# Side-chain choices in a nanobody against an S4 domain protein

The nanobody covered a mixed surface on its target, an RNA-binding S4 domain-containing protein from Actinomycetes. Strands and loops supplied a largely hydrophobic patch, next to a helix bearing both nonpolar and charged side chains. All structures and binding effects described here were computed, not measured.

Target sequence: MSADETLEVPIRDESIRLGQLLKLAGVVENGALAREVIEAGAVNVGGEVENRRGRQVAPGETVLFDGEEFGLPTVELTPVQE

Starting nanobody: DVQLVESGGGLVQAGGSLRLSCAASGFTSPDLFLYWGRQAPGKGREWVSFIFVASGSPAYASSVKGRFTISRDNAKNTLYLQMNNLKPEDTALYYCAKVYVLNYWLHTSWGQGTQVTVSS

Backbone model:
Amino acid sequence: MSADETLEVPIRDESIRLGQLLKLAGVVENGALAREVIEAGAVNVGGEVENRRGRQVAPGETVLFDGEEFGLPTVELTPVQE
Amino acid sequence: DVQLVESGGGLVQAGGSLRLSCAASGFTSPDLFLYWGRQAPGKGREWVSFIFVASGSPAYASSVKGRFTISRDNAKNTLYLQMNNLKPEDTALYYCAKVYVLNYWLHTSWGQGTQVTVSS
């Protein structure tokens, strides 16, 4: 279950909220859509489905937009320190 | 309901080019991404290219990278796939898909597909 695409996302702080990560990565246009995507179960952190848009994510953690259940590509988001 | 209609398929010699179109109609909603997939006879479905709507950033399967280009025309509500340097192994039914979120559910709308046949 390897990702179909990997995106590096520069962050200025030592971590970023999951919802903000999706927005900054260009997966969603706004926070409301980020919440809907996360609550729909499409996002994994550390190999587990994450339902909290406020989950802090640091460089070294694997964030996966897992579209397979929905017939979609999978995309790995990799926070990187600016 | 969203309706997707592909066109532009056909028979082409190896090394040739085709441009596929996917016209969307019906209602509009916030899209997550748009993509092209394909299915060869007797084989499973595979994704070819997608684009996140928010960023406009494209991605490509390794088998087509450098040869295929995805693009969109928002004014025409149309997604395109430019296919260059076609090979016999690109022969497949090509379909587009639109992914959007409604009421905390991800929804996928699929087109019926357009056949691409590449002869040697």
């Amino acid at each position: 279950m390897s990702a179909d695409e990997t995106l590096e996302v520069p962050i200025r702080d030592e971590s970023i909220r999951l919802g903000q990560l999706l927005k900054l990565a260009g997966v969603v246009e706004n926070g409301a859509l980020a919440r809907e995507v996360i609550e729909a179960g499409a996002v994994n952190v550390g190999g587990e489905v994450e339902n909290r848009r406020g989950r802090q994510v640091a460089p070294g953690e694997t964030v996966l937009f897992d579209g397979e259940e929905f017939g979609l590509p999978t995309v790995e988001l990799t926070p990187v320190q600016e | 309901d969203v309706q997707l209609v592909e066109s532009g398929g056909g028979l082409v010699q190896a090394g040739g080019s085709l441009r596929l179109s996917c016209a969307a109609s019906g209602f509009t909603s916030p899209d997550l991404f748009l993509y092209w997939g394909r299915q060869a006879p007797g084989k499973g479905r595979e994704w070819v290219s997608f684009i996140f709507v928010a960023s406009g950033s494209p991605a490509y399967a390794s088998s087509v990278k450098g040869r295929f280009t995805i693009s969109r025309d928002n004014a025409k509500n149309t997604l395109y796939l430019q296919m260059n340097n076609l090979k016999p192994e690109d022969t497949a039914l090509y379909y587009c898909a639109k992914v959007y979120v409604l009421n905390y559910w991800l929804h996928t709308s699929w087109g019926q597909g357009t056949q691409v046949t590449v002869s040697s």

Residues are numbered sequentially along each chain, not by an antibody scheme. Every substitution was made in the binder and compared with the current lead, initially the starting nanobody.

## Round 1: F33I

F33I, in CDR1, was predicted to boost binding and was carried forward. Phenylalanine had rested against target F65, L72 and P73, whereas isoleucine kept only F65. Elsewhere, the backbone of binder N103 gained a hydrogen bond to target E36. The smaller side chain may have let the neighboring loops settle more favorably.

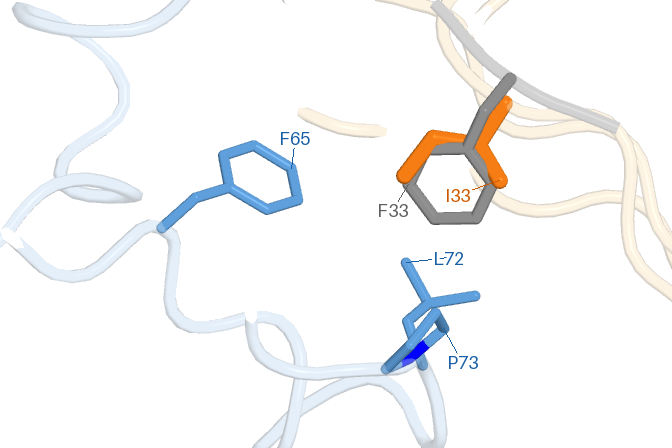
F33I is shown with the old side chain in gray, the new one in orange, and target F65, L72 and P73 in blue. Throughout, dashed lines are the polar contacts of just the one model drawn; some don't hold up in repeat predictions, and the text doesn't count them.

## Round 2: F50V

The CDR2 substitution F50V was expected to hurt binding badly and was dropped. The ring had spanned target E5, P73 and V75, but valine reached only P73. The backbone hydrogen bonds from binder N103 and Y104 to target E36 also disappeared, suggesting that the lost bulk affected how CDR3 sat.

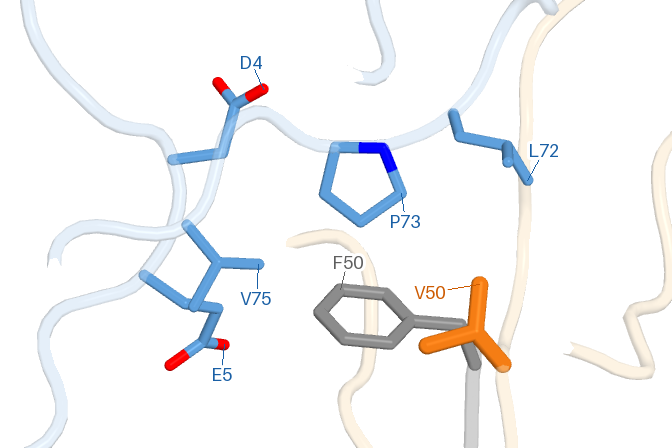
F50V is shown beside target E5, L72, P73 and V75.

## Round 3: F50N+T108W

Together, F50N+T108W were predicted to diminish binding sharply, so the current lead stayed. The variant could not be placed reliably on the target. A polar asparagine probably suited target P73 and V75 poorly, but the bulky tryptophan in CDR3, where threonine had only grazed target F70 and L72, could also have contributed.

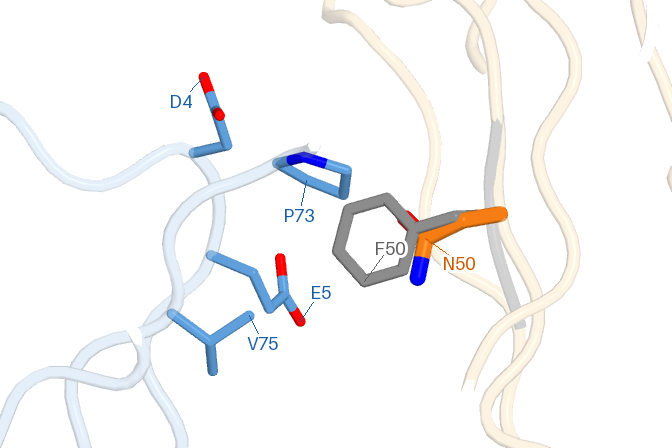
F50N is shown near target E5, P73 and V75, with the variant laid onto the earlier design's pose.

## Round 4: V99L

V99L, in CDR3, was expected to help binding and joined the current lead. Valine had touched target L72 alone, while leucine also reached F65 and F70. Its extra carbon plausibly filled this hydrophobic patch more completely. Binder P30 also gained contact with target L33, as did binder T108 with target F70.

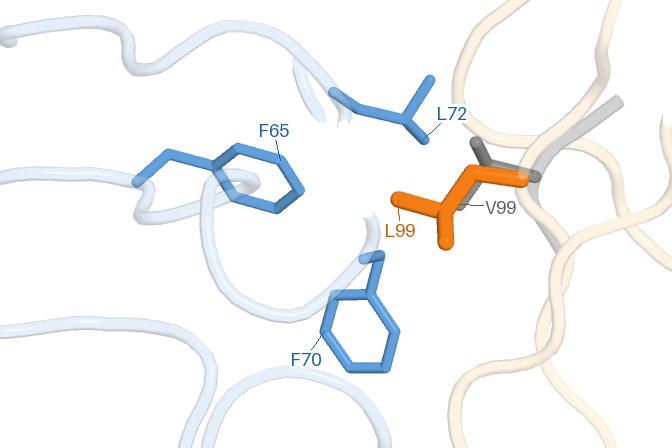
V99L is shown with target F65, F70 and L72.

## Round 5: Y104N

Y104N, further along CDR3, was predicted to diminish binding and was not kept. Tyrosine had lain along target R35, E36 and E39, with its backbone hydrogen-bonded to E36. Asparagine kept only the packing against E36, and binder L106 and T108 lost their respective contacts with target A42 and F70. The small amide apparently could not replace a broad ring on this helix.

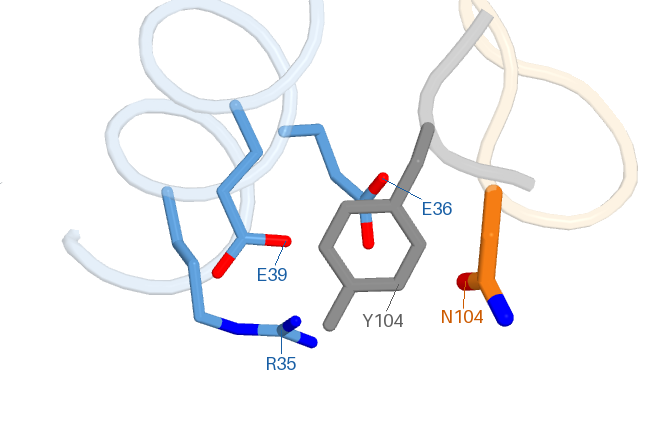
Y104N is shown alongside target R35, E36 and E39.

## Round 6: F50V+F52Y

The CDR2 pair F50V+F52Y was expected to hurt binding severely and was discarded. No dependable arrangement of the complex emerged. Binder F52 had nestled among target V27, F65 and V75, where a hydroxyl might be costly to bury. However, F50V had already fared very poorly alone, so the effect of the tyrosine remained unknown.

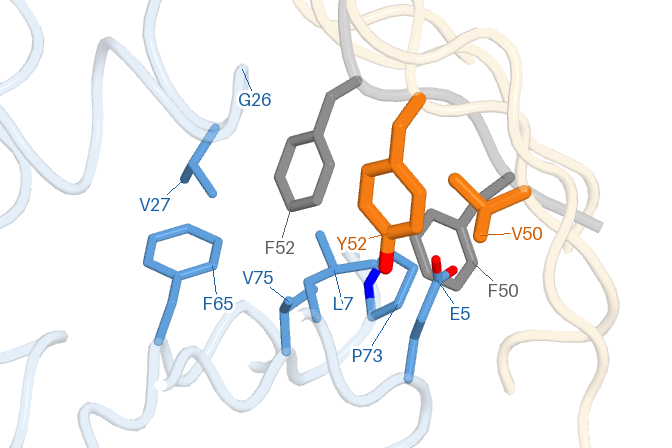
F50V+F52Y is shown with target residues including E5, V27, F65, P73 and V75.

## Round 7: P30R

In CDR1, P30R was predicted to boost binding, and this variant became the current lead. Arginine preserved proline's contact with target L33 and added a salt bridge to target E36. Its nonpolar stem and positive tip probably matched these neighboring helix residues well. Other contacts rearranged too, with binder F52 trading target F65 for L7, and binder V101 trading target L33 for V37.

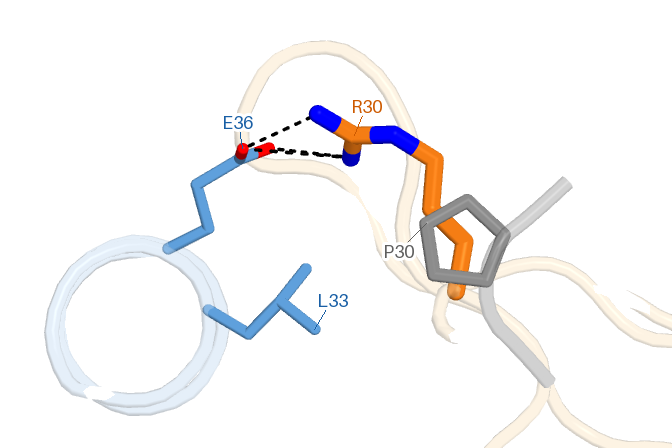
P30R is shown next to target L33 and E36.

## Round 8: L106F

The CDR3 substitution L106F was expected to hurt binding, and leucine was retained. Phenylalanine kept the contacts with target A42 and F70 and added V37 and A40, while binder R30 came away from target L33. The larger ring may have disturbed the fit elsewhere, a reminder that touching more of the target need not improve a design.

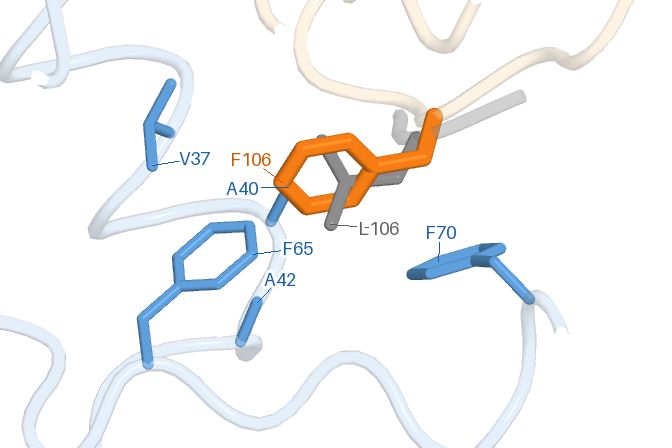
L106F is shown among target V37, A40, A42, F65 and F70.

## Round 9: Y104R

Y104R was predicted to diminish binding and was set aside. Arginine kept the packing and backbone hydrogen bond with target E36 and formed a salt bridge with E39, but it also brought positive charge close to target R35. Binder N103 lost its hydrogen bond to E36, and binder L106 lost contact with target A42. Repulsion and these losses may have outweighed the new ion pair.

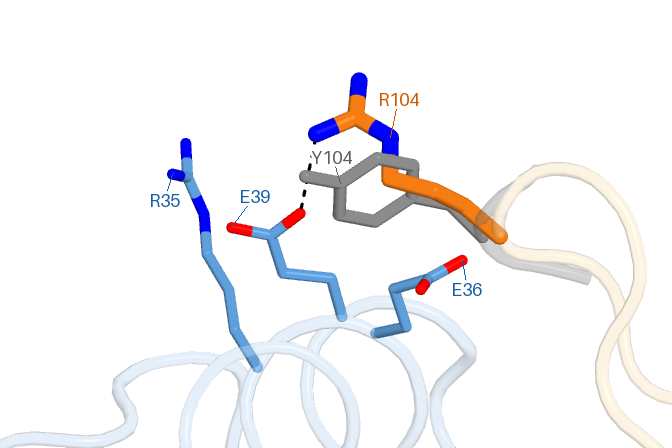
Y104R is shown with target R35, E36 and E39.

## Round 10: Y104K

At the same position, Y104K was expected to hurt binding greatly, leaving the current lead unchanged. Lysine merely brushed target E36 and A40, giving up tyrosine's hold on the helix. Binder N103 and L106 suffered the same losses as with arginine, and the lack of a compensating salt bridge may explain the steeper decline.

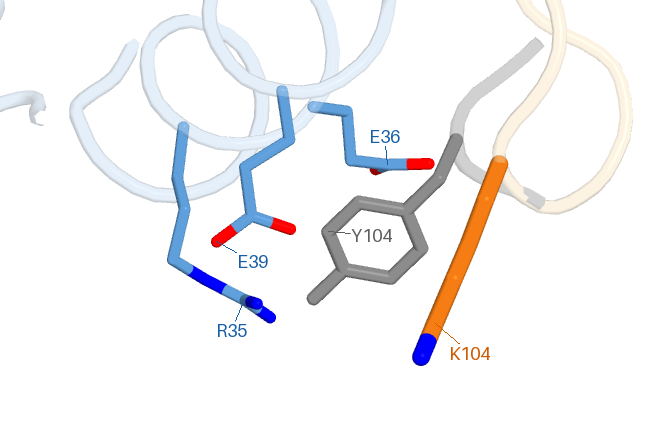
Y104K is shown near target R35, E36 and E39.

## Round 11: Y104K+T108M

The CDR3 combination Y104K+T108M was predicted to diminish binding strongly and was rejected. Methionine extended threonine's contact with target F70 to include L72. Lysine touched target E36 but sat near the like charge of R35. Since Y104K alone had fared similarly, it was the likelier cause, and methionine did not rescue it.

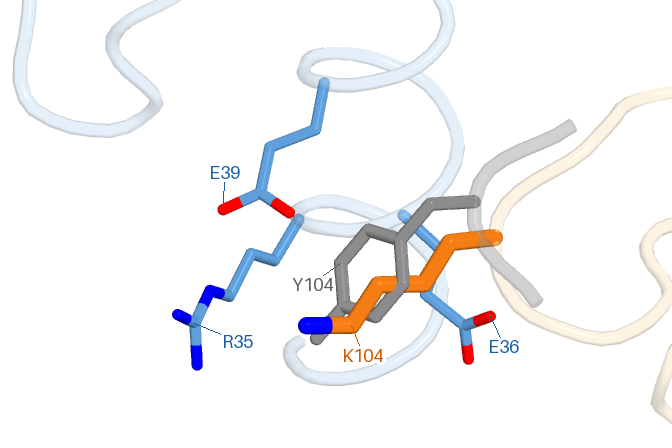
Y104K from the paired substitution is shown beside target R35, E36 and E39.

## Round 12: A54L

A54L, in CDR2, was expected to leave binding about the same and was not adopted. Alanine had met target G26, V28 and E29, while leucine met only G26 and E29. Binder L32 and I33 also lost contact with target V37 and F65, respectively. This target loop seemed to tolerate extra bulk without rewarding it.

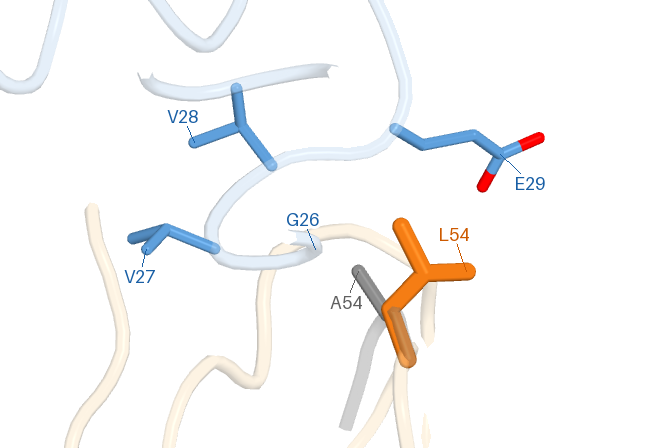
A54L is shown against target G26, V27, V28 and E29.

## Round 13: L99I+V101D

L99I+V101D, both in CDR3, were predicted to diminish binding steeply, and neither was kept. Isoleucine only skimmed target L72, and aspartate found no stable partner where valine had touched target E36 and V37. The binder shifted, and its R30 lost the salt bridge to E36. Poorer hydrophobic filling and repulsion between acidic side chains were both plausible causes, but they could not be separated.

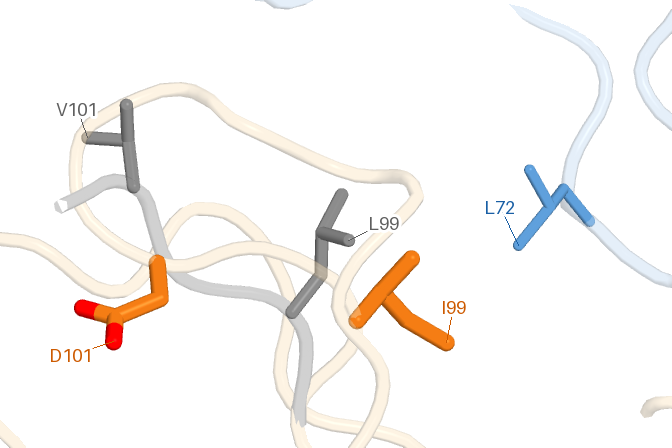
L99I+V101D is shown near target L72, with the old binder laid onto the new pose.

## Round 14: L32E

The CDR1 substitution L32E was expected to hurt binding heavily and was dropped. Leucine had leaned on target V37, whereas the glutamate variant had no trustworthy placement. A likely reason was the cost of putting a charge against nonpolar surface, near an already acidic helix.

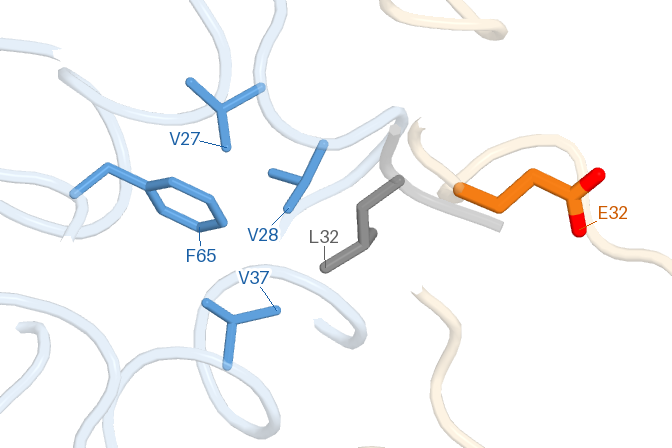
L32E is shown near target V27, V28, V37 and F65, with the variant laid onto the earlier design's pose.

## Round 15: S29N+W105R

S29N+W105R was predicted to boost binding, and both substitutions entered the current lead. In CDR1, asparagine kept serine's contact with target E29 and added L33. In CDR3, arginine hardly touched target A40, like tryptophan before it. Binder L32 and F50 lost contact with target V37 and E5, respectively. Either the added packing or a positive charge near an acidic surface might have helped, but neither substitution was tested alone.

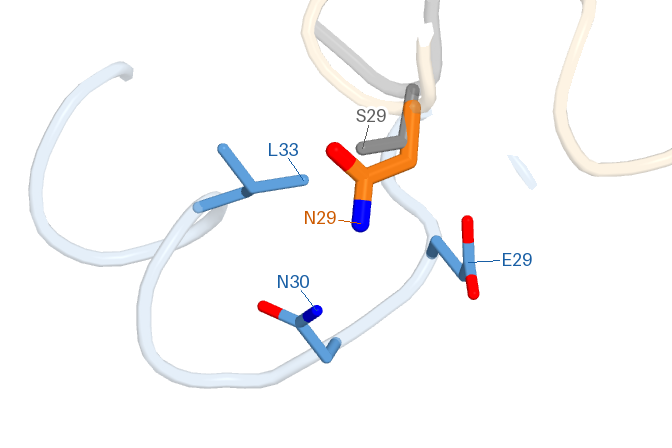
S29N is shown with target E29, N30 and L33.

## Round 16: F50L

F50L was expected to make little difference to binding, so phenylalanine stayed. The ring had been touching target L72 and P73, and leucine kept only P73. Valine had kept that same contact in an earlier lead yet fared far worse, so the contacts did not explain the difference. Leucine's greater bulk may have sufficed.

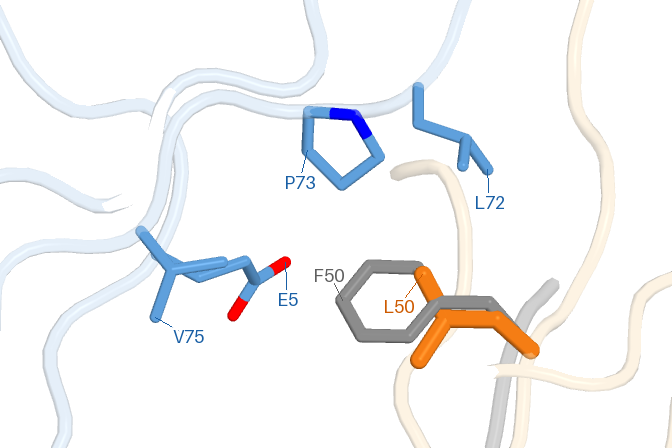
F50L is shown beside target E5, L72, P73 and V75.

## Round 17: Y104H+L106P

The CDR3 pair Y104H+L106P was predicted to diminish binding and was not carried forward. Histidine hydrogen-bonded to target E36 but lacked tyrosine's packing along the helix. Proline kept target F70 and exchanged A42 for A40, while binder Y35 lost its hydrogen bond to the F70 backbone. The smaller ring, a more constrained loop, or both could have been responsible.

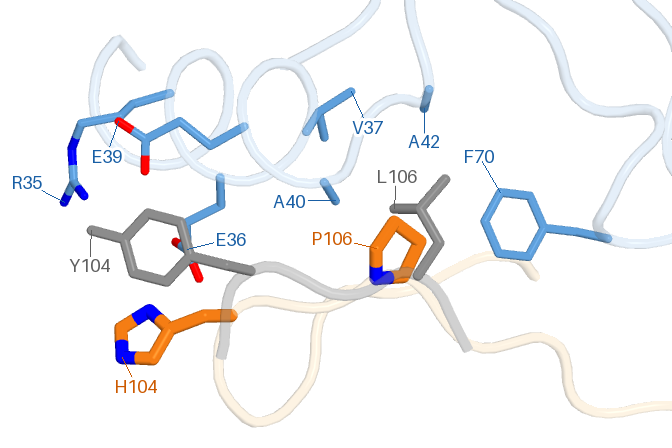
Y104H+L106P is shown with target residues including R35, E36, E39, A40, A42 and F70.

## What the target wants from a binder

The best design overall came from round 15 and carried S29N+P30R+F33I+V99L+W105R. It was predicted to bind far better than the start, with a confidently modelled interface.

Final nanobody: DVQLVESGGGLVQAGGSLRLSCAASGFTNRDLILYWGRQAPGKGREWVSFIFVASGSPAYASSVKGRFTISRDNAKNTLYLQMNNLKPEDTALYYCAKLYVLNYRLHTSWGQGTQVTVSS

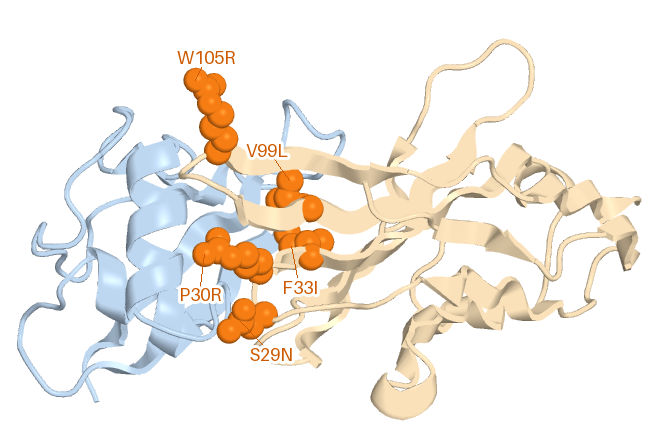
The final complex is shown with the target in pale blue, the binder in pale orange, and the side chains that differ from the start as orange spheres.

On the target's hydrophobic patch, the predictions favored nonpolar side chains of fitting size. Binder L99 covered target F65, F70 and L72, while isoleucine served better than phenylalanine at binder position 33. Position 50 accepted phenylalanine or leucine against target P73, and binder F52 lay against target L7, V27 and V75.

On the helix, the predictions favored binder R30 paired with target E36, and binder Y104 lying across target R35, E36 and E39. Every variant that replaced this tyrosine fared worse, even one that gained a salt bridge. Binder N29 and R105 were supported only as a pair.

The predictions argued against valine at binder position 50, glutamate at 32 and phenylalanine at 106. Aspartate at 101 was also suspect, although it was never tested alone. Overall, they rewarded side chains that suited the local shape and charge, and added bulk alone was no guarantee of a gain.